Student: How does a binder hold a surface where greasy side chains sit among acidic ones, so that one patch rewards oil and its neighbour rewards polarity or positive charge? The target is the DNA-packaging protein from Lactobacillus, and the binder is a nanobody, a single antibody domain.
Target sequence: MSIDDLKTKVDDVALRRAQDFFKLPPGVDESIVKMDILAARRKIMGEVGEDLDSFYDDNPIFQAAVLLDAYTHYNNRDKDSTAMIFEHPAYKNDINALKDDYRVMLELYGPDVGNDDG
Starting nanobody: QVQLVESGGGLVQPGRSLRLSCAASGYTLEYSSIAWYRQAPGKQRELVASIFRSGNTVYADSVKGRFTISRDNGKNTVYLQMNSLKPEDTAVYYCNVVGTDYWGQGTQVTVSS

Predicted complex (target, then binder):
């Protein structure tokens, strides 16, 4: 899937994976779950990078991070009036791994020059 | 104390093979992405290959199809199998834990007739 497709489309595989992770019966909250998946993808890709179309394809770390973030929003939706939102430690580790791997990929395949900020 | 030690370098004729090792102590390589870099005299250090925490591997175009990076988590070691070596592969090869300042001392590879 392209970066644009990841931002706008949730296929049946991604939806089923999230429903299984959330332990939801088939058909329950599909619209809400799709919304949480799309929001998680946009957040994570915005933090990691959006200049490499194939970087997220078949990436199990990205898939795990999406599930963790989407579940946090799904599970805490009714509690948000006093919002204490805590990132899961595995989520933080996944984001750091994605950033590291993204930097390597930019060095190899980016538009002539990798990011030099640091 | 984190220590990375490269080994396996040497002088070889063009077309031959070498296998580099990067063994770690004080750090568990399984949980990180590991990269091999090389630096030839008078040149900038360049990325050669990396193995990601996921197990996925990537290679610079100049070595793709000739070099293979792999990991043995039981030995806490990452390898670079270098086949069909060319004079252009002559460099000091370094391993690095991606995202950290942990580097090995380097191992010299010289490809010459």
């Amino acid at each position: 899937m392209s970066i644009d497709d990841l931002k706008t489309k949730v296929d049946d595989v991604a939806l089923r994976r999230a429903q299984d992770f959330f332990k939801l019966p088939p058909g329950v909250d599909e619209s809400i779950v799709k919304m949480d998946i799309l929001a998680a993808r946009r957040k994570i890709m915005g933090e990691v990078g959006e200049d490499l179309d194939s970087f997220y394809d078949d990436n199990p770390i990205f898939q795990a991070a999406v599930l963790l973030d989407a579940y946090t929003h799904y599970n805490n939706r009714d509690k948000d009036s006093t919002a204490m939102i805590f990132e899961h430690p595995a989520y933080k580790n996944d984001i750091n791994a994605l950033k590291d791997d993204y930097r390597v990929m930019l060095e190899l395949y980016g538009p002539d020059v990798g990011n030099d900020d640091g | 104390q984190v220590q990375l030690v490269e080994s396996g370098g040497g002088l070889v004729q063009p077309g031959r093979s070498l296998r580099l090792s990067c063994a770690a102590s004080g750090y568990t390589l399984e949980y990180s992405s590991i990269a091999w870099y090389r630096q030839a005299p008078g040149k900038q250090r360049e990325l050669v290959a990396s193995i990601f925490r996921s197990g996925n591997t990537v290679y610079a175009d100049s070595v793709k199809g000739r070099f293979t990076i792999s990991r043995d988590n039981g030995k806490n070691t990452v390898y670079l199998q270098m086949n069909s070596l060319k004079p252009e592969d002559t460099a000091v090869y370094y391993c690095n834990v991606v995202g950290t300042d942990y580097w090995g001392q380097g191992t010299q590879v010289t490809v010459s007739s």

Tutor: Numbering simply runs along each chain as shown. No measured affinity supports any verdict here; the structures and the outcomes alike are computed predictions. The target's site is mostly helical. Its Val104, Met105 and Leu108 form a greasy strip, with Asp100, Asp101, Arg103 and Glu107 around it. In the starting model, the binder's framework residues Tyr37 and Leu47 meet Glu107 and the strip's Val104 and Leu108. Its second loop, CDR2, covers much of the rest, and Val98 in CDR3 lies against Asp100 and Val104. This start is the first baseline.

Student: The first candidate carries Ser50Phe and Val58Leu, both in CDR2. What happens?

Tutor: It scores far below the baseline, which stays. Ser50 only grazes the target's Val104, while Val58 sits against Met105 and Leu108. With both changes, the model finds no binding pose it can trust. Both new side chains are larger, so crowding is a plausible cause, but the pair can't be separated.

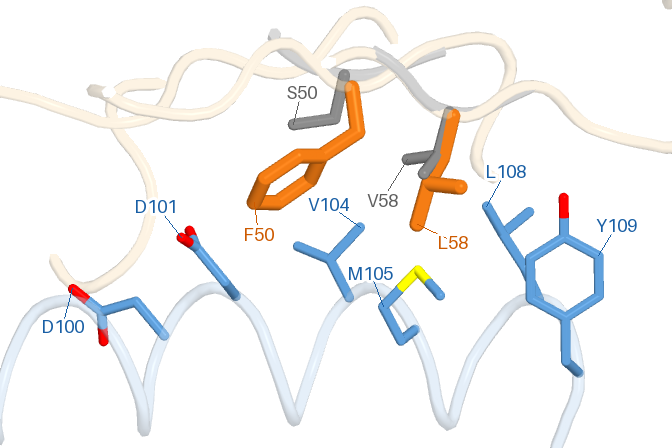
Ser50Phe and Val58Leu laid onto the earlier pose, old side chains gray and new ones orange, near the target's Val104, Met105 and Leu108 in blue. The close-ups each come from a single predicted structure, whose polar contacts are dashed; the text goes by what most predictions agree on, which may be fewer bonds.

Student: Next come Ser33Ala in CDR1, Phe52Leu in CDR2 and Gly99Ser in CDR3.

Tutor: This candidate scores above the baseline and replaces it. Ala33 gives up Ser33's hydrogen bond to the target's Asp101. Leu52 still covers Asp101, Val104 and Met105, as Phe52 did. Ser99 gains a hydrogen bond to Asp100, and the unchanged Arg53 moves its salt bridge from Asp94 to Asp100. The new polar contacts may outweigh the lost one, though the three changes arrive together.

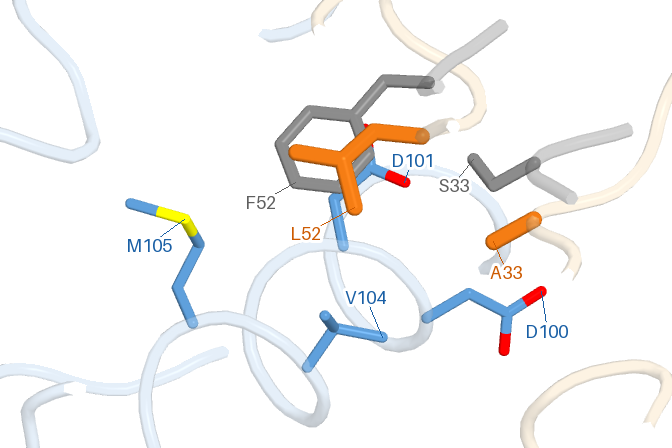
Ser33Ala and Phe52Leu beside the target's Asp100, Asp101, Val104 and Met105.

Student: Now Ser54Asp in CDR2 with Val98Asp in CDR3.

Tutor: The modelled interface deteriorates badly, and the baseline holds. Asp54 keeps the backbone hydrogen bond to the target's Asp101 and touches Ile61, but puts a negative charge near Asp101's own. Asp98 loses Val98's contact with Asp100 and Val104, and Ser99's hydrogen bond to Asp100 goes too. Charge repulsion probably contributes, since both changes add acid to an acidic area.

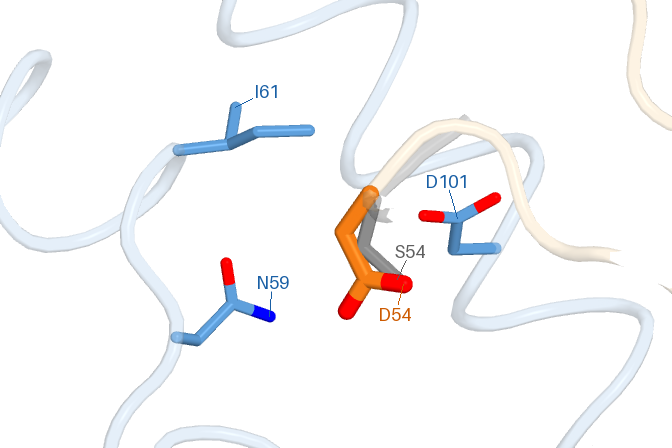
Ser54Asp near the target's Asn59, Ile61 and Asp101.

Student: What about Ser50Arg, Leu52Pro and Val58Ile, all in CDR2?

Tutor: Far below the baseline, which is unchanged. No dependable pose survives, so Leu52's cover over the target's Asp101, Val104 and Met105 can't be counted on, nor can residue 58's hold on Met105 and Leu108. The contacts don't show which change is responsible.

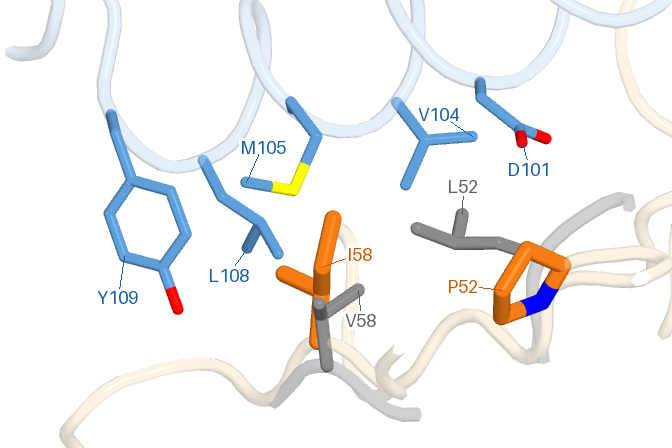
Leu52Pro and Val58Ile laid onto the earlier pose, near the target's Val104, Met105 and Leu108.

Student: Then two neighbours in CDR2, Leu52Lys and Arg53Met.

Tutor: Again the score falls far below the baseline, and nothing carries forward. Leu52 had covered the target's Val104 and Met105; Arg53 had a salt bridge to Asp100 and a hydrogen bond to Asn93. The model loses its reliable pose. A likely reading is that the chemistry is swapped the wrong way round: charge arrives beside the greasy strip and leaves the acidic edge.

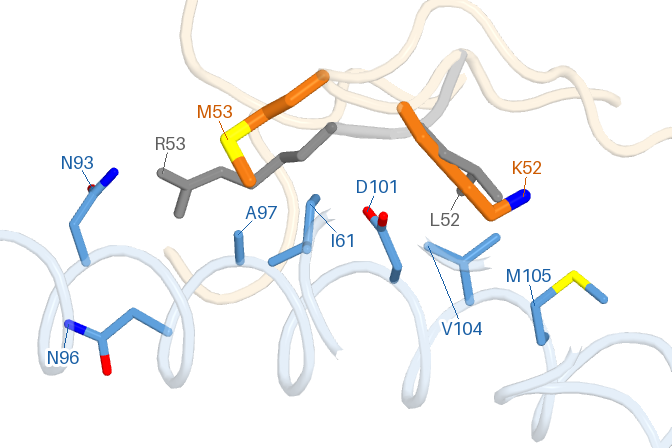
Leu52Lys and Arg53Met laid onto the earlier pose, near the target's Ala97, Asp101, Val104 and Met105.

Student: Arg53Phe in CDR2, together with Ser99Asp in CDR3?

Tutor: A large drop, so the baseline stays. Phe53 lies against the target's Ala97, Asp100 and Asp101 and keeps the backbone hydrogen bond to Asp101, but Arg53's salt bridge to Asp100 is gone. Asp99 pairs with Arg103, yet trades Ser99's hydrogen bond to Asp100 for a clash of like charges. The loss of favorable charge pairing at Asp100 may explain much of this.

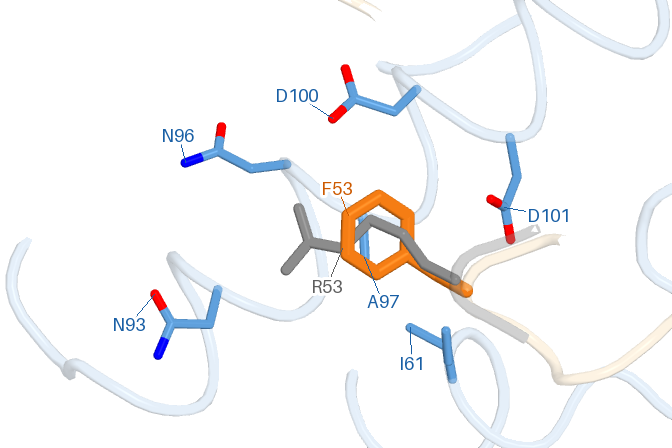
Arg53Phe near the target's Ala97, Asp100 and Asp101.

Student: Three CDR2 changes follow: Leu52Gln, Arg53Ser and Val58Ile.

Tutor: This one scores below the baseline, a plain loss rather than a collapse. Gln52's side chain hydrogen-bonds to the backbone of the target's Asp101 but no longer reaches Val104 or Met105. Ser53 hydrogen-bonds to Asp101 and loses the salt bridge to Asp100. Ile58 spreads wider, over Val104, Met105, Leu108 and Tyr109. Perhaps a polar residue 52 is a poor match for the greasy strip, but the trio hides each share.

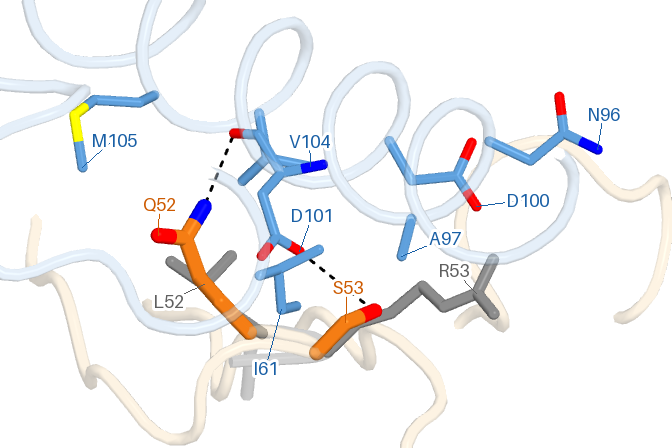
Leu52Gln and Arg53Ser near the target's Ala97, Asp100, Asp101, Val104 and Met105.

Student: And Leu52Ile with Val58Ser, still in CDR2?

Tutor: Far below; the baseline is kept. These two positions had covered the target's Val104, Met105 and Leu108 between them, and now no trustworthy pose emerges. Ser58 is small and polar where Val58 was greasy, which plausibly hurts. Whether Ile52 also does harm is left open.

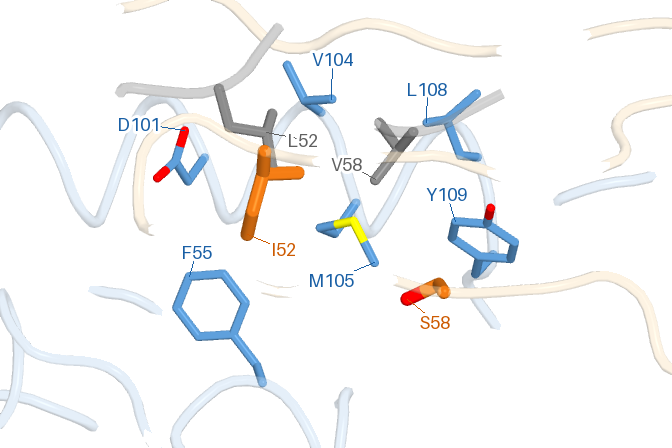
Leu52Ile and Val58Ser near the target's Val104, Met105, Leu108 and Tyr109.

Student: The next candidate has Ser50Met, Leu52Trp and Arg53Met, again in CDR2.

Tutor: The modelled interface deteriorates severely, with no convincing pose left, and the baseline stands. Ser50 had little contact to lose; Leu52 had its cover on the target's Asp101, Val104 and Met105, and Arg53 its salt bridge to Asp100. Added bulk at 50 and 52 may be too much for the space, though the lost charge at 53 could matter as well.

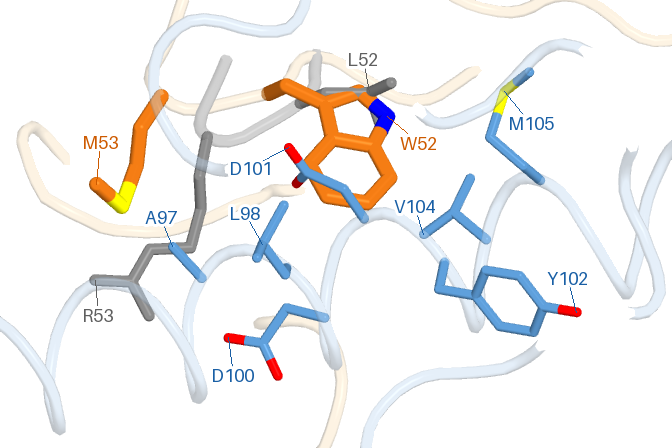
Leu52Trp and Arg53Met laid onto the earlier pose, near the target's Ala97, Asp100, Asp101, Val104 and Met105.

Student: Arg53Asn and Tyr59His, both in CDR2?

Tutor: The score rises above the baseline, and this candidate becomes the new one. Asn53 gives up the salt bridge to the target's Asp100 and the hydrogen bond to Asn93. In exchange, its side chain hydrogen-bonds to Asp101 and to the backbone of Ala97, while its own backbone still bonds to Asp101. His59 keeps Tyr59's backbone hydrogen bond to Tyr109. A short polar side chain seems to suit this spot, although His59 may share the credit.

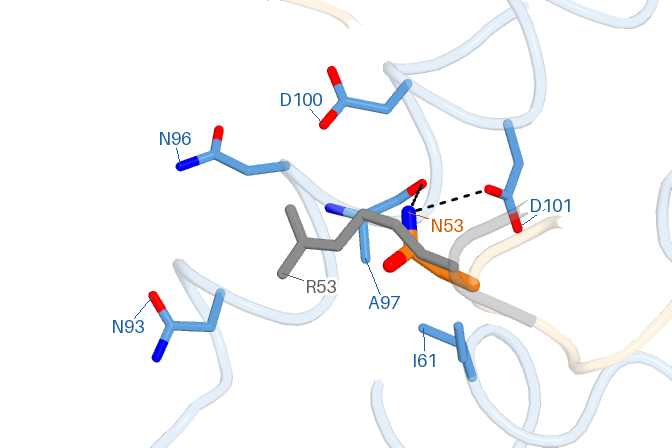
Arg53Asn near the target's Asn93, Ala97, Asp100 and Asp101.

Student: From there, Ser54Ile and Val58Tyr in CDR2, plus Ser99Asp in CDR3.

Tutor: Far below the new baseline, which stays. Ile54 gains contact with the target's Ile61, and Tyr58 adds Tyr109 to Met105 and Leu108. At 99, however, serine's hydrogen bonds to Asp100 and Arg103 vanish; Asp99 pairs with Arg103 but faces Asp100 with the same charge. That repulsion is a reasonable suspect, not a proven one.

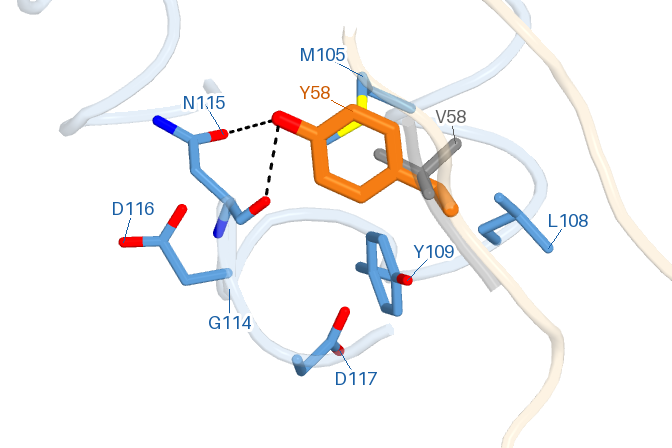
Val58Tyr near the target's Met105, Leu108 and Tyr109.

Student: Asn53Tyr with Ser54Asp, side by side in CDR2?

Tutor: It loses heavily, and the baseline remains. Tyr53 spreads over the target's Ala97, Asp100 and Asp101, but Asn53's side-chain hydrogen bonds to Asp101 and the Ala97 backbone disappear. Asp54 keeps its backbone bond to Asp101 while bringing a matching negative charge close. The likely lesson is that broader contact doesn't repay lost polar pairing and added repulsion.

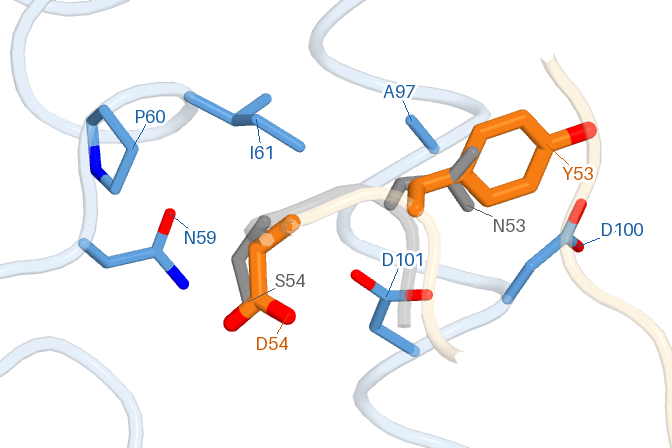
Asn53Tyr and Ser54Asp near the target's Ala97, Asp100 and Asp101.

Student: Now two leucines: His59Leu in CDR2 and Ser99Leu in CDR3.

Tutor: Far below the baseline, so neither is kept. Leu59 loses the backbone hydrogen bond to the target's Tyr109 and has only slight contact there. Leu99 touches Asp100 and Arg103 without Ser99's hydrogen bonds to them, and Val98 loses its contact with Asp100. A greasy side chain between two charged residues is probably a poor trade.

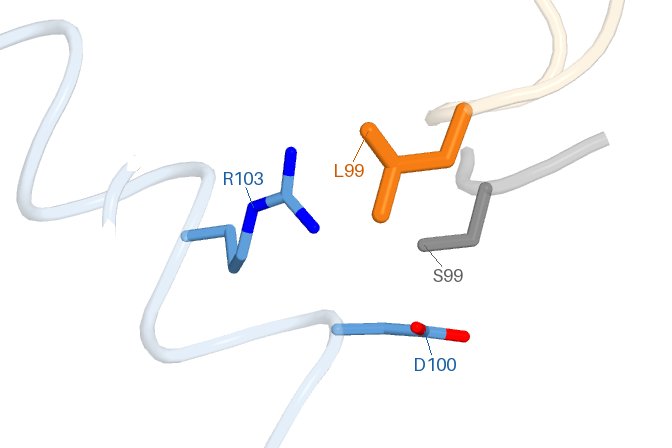
Ser99Leu near the target's Asp100 and Arg103.

Student: Leu52Ala in CDR2 and Ser99Ile in CDR3?

Tutor: Another steep fall; the baseline is untouched. The model can't place this candidate reliably. At stake were Leu52's cover over the target's Val104 and Met105, and Ser99's hydrogen bonds to Asp100 and Arg103. Alanine is probably too small to replace the first, and isoleucine's side chain can't form the second.

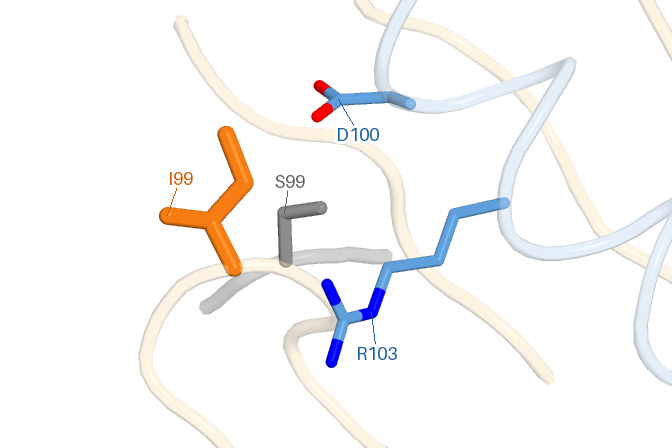
Ser99Ile near the target's Asp100 and Arg103.

Student: What if three positions return to their starting residues: Asn53Arg, His59Tyr and Ser99Gly?

Tutor: The score drops far below the baseline. Arg53 regains its salt bridge to the target's Asp100 and its bond to Asn93, but loses asparagine's side-chain bonds. Tyr59 loses the backbone bond to Tyr109 here, and Gly99 loses both of serine's hydrogen bonds. The first two reversions alone would restore the previous baseline, only plainly lower, so the larger drop suggests that Gly99 costs something too.

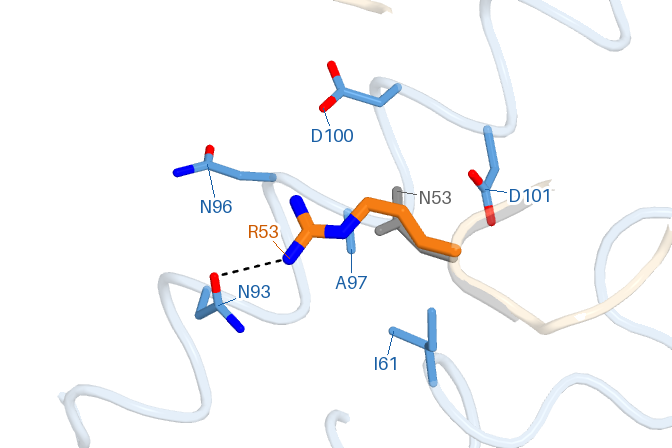
Asn53Arg near the target's Asn93, Ala97, Asp100 and Asp101.

Student: Ser54Val and Asn56Lys, in CDR2?

Tutor: The modelled interface improves, and this becomes the baseline. Val54 keeps the backbone hydrogen bond to the target's Asp101 and adds contact with Asn59 and Pro60. Asn56 had no lasting contact; Lys56 comes lightly up to Asp57. Modest greasy contact at 54 probably helps, and Lys56's positive charge may too, but the two aren't separated.

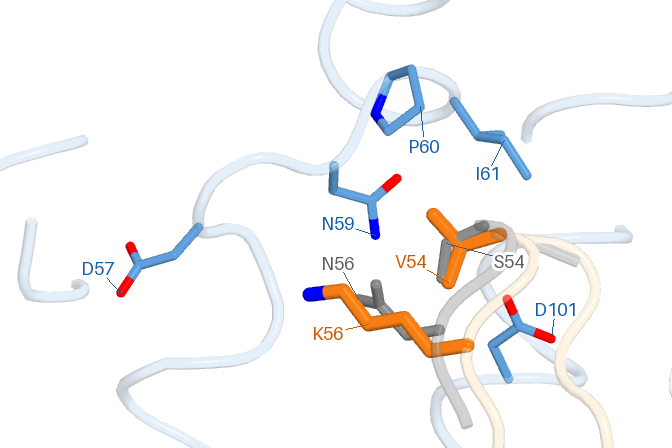
Ser54Val and Asn56Lys near the target's Asp57, Asn59, Pro60 and Asp101.

Student: Does more bulk at 54 help? Here is Val54Trp, with Val98Glu in CDR3.

Tutor: This pair scores far below the baseline. Trp54 does reach further, to the target's Asp58 as well as Asn59 and Pro60, and keeps the backbone bond to Asp101. Glu98 still meets Val104 but loses Asp100. A negative charge facing that acidic stretch is the likelier fault, though Trp54 isn't cleared.

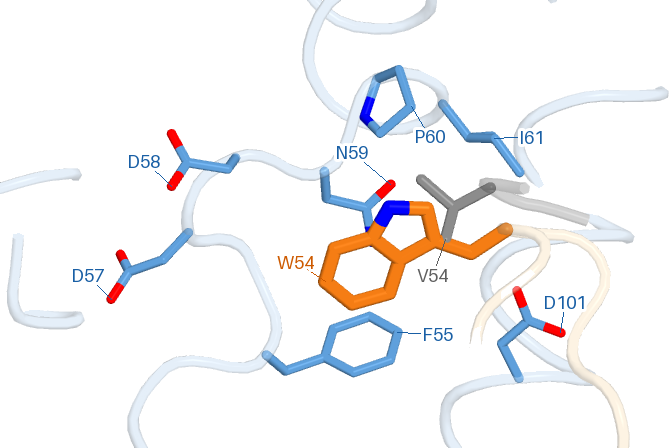
Val54Trp near the target's Asp58, Asn59, Pro60 and Asp101.

Student: Val54Phe, then, with Ser99Trp in CDR3?

Tutor: Also far below, and the baseline stays. Phe54 covers the target's Asn59, Pro60, Ile61 and Asp101, more than valine does, with the backbone bond intact. Trp99 lies against Arg103 but loses serine's hydrogen bonds to Arg103 and Asp100. Those lost bonds may outweigh the wider cover at 54.

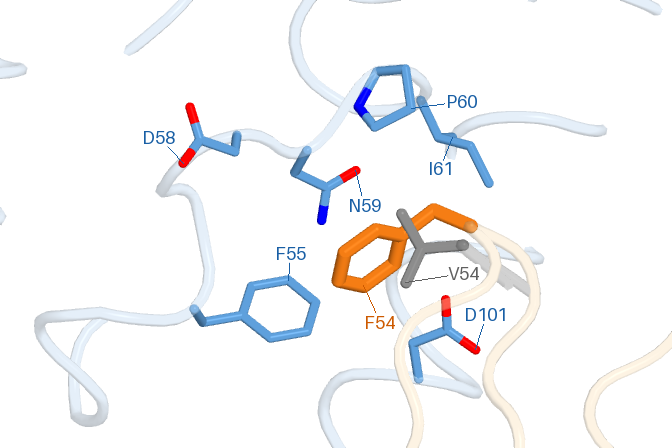
Val54Phe near the target's Asn59, Pro60, Ile61 and Asp101.

Student: And Ala33Leu in CDR1 with Asn53Asp in CDR2?

Tutor: The prediction collapses: far below the baseline, with no pose to rely on. Ala33 had only light contact with the target's Asp101, whereas Asn53 hydrogen-bonded to it. Aspartate there would put negative against negative, a probable cause, but the bulkier Leu33 could also be to blame.

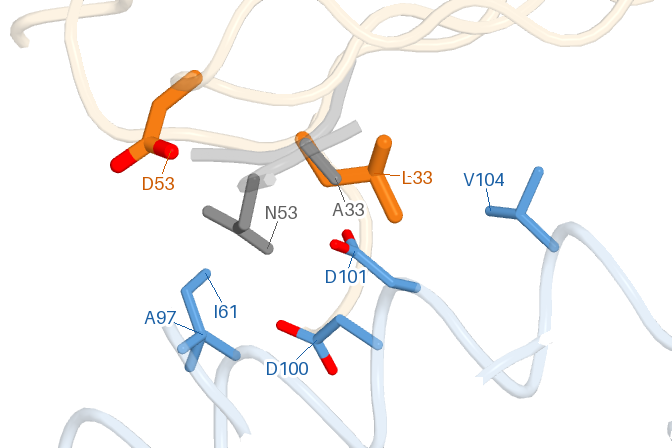
Ala33Leu and Asn53Asp laid onto the earlier pose, near the target's Ala97, Asp100, Asp101 and Val104.

Student: So which design ends up best?

Tutor: The one carrying Ser33Ala, Phe52Leu, Arg53Asn, Ser54Val, Asn56Lys, Tyr59His and Gly99Ser. It scores far above the start, and its pose is predicted with confidence.
Final nanobody: QVQLVESGGGLVQPGRSLRLSCAASGYTLEYSAIAWYRQAPGKQRELVASILNVGKTVHADSVKGRFTISRDNGKNTVYLQMNSLKPEDTAVYYCNVVSTDYWGQGTQVTVSS

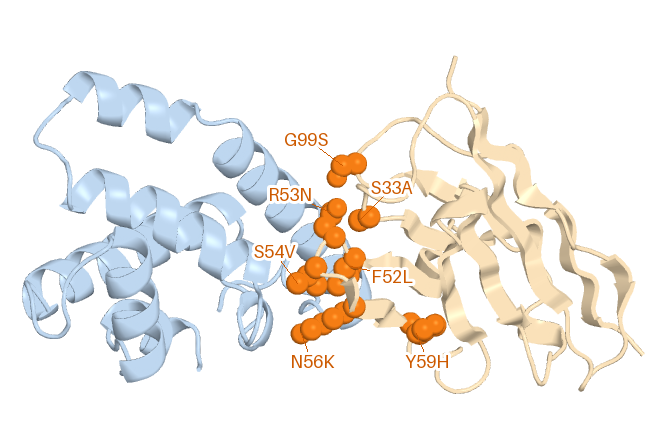
The whole final complex, target in pale blue and binder in pale orange, with the side chains that differ from the start as orange spheres.

Student: What does this target want from a binder?

Tutor: The predictions favor greasy, well-fitted side chains over the target's Val104, Met105 and Leu108: Leu47, Leu52 and Val58 in the binder. Every replacement tried for Leu52 or Val58 sits in a losing candidate, even those that widen contact. Small residues look safest at 33 and 50, where larger ones appear only in failures.

Beside Asp100 and Asp101, they favor short, uncharged polar side chains: Asn53 and Ser99. Arg53 can form a salt bridge, yet the design with asparagine scores higher. Val98 should stay greasy, and acids at 53, 54, 98 or 99 are best avoided. At 54, valine looks better than serine, while larger greasy or aromatic residues bring more contact without a better score. At 59, the backbone bond to Tyr109 seems worth keeping.

Most of these changes were made together, so each preference is a lead to test alone, not a settled rule.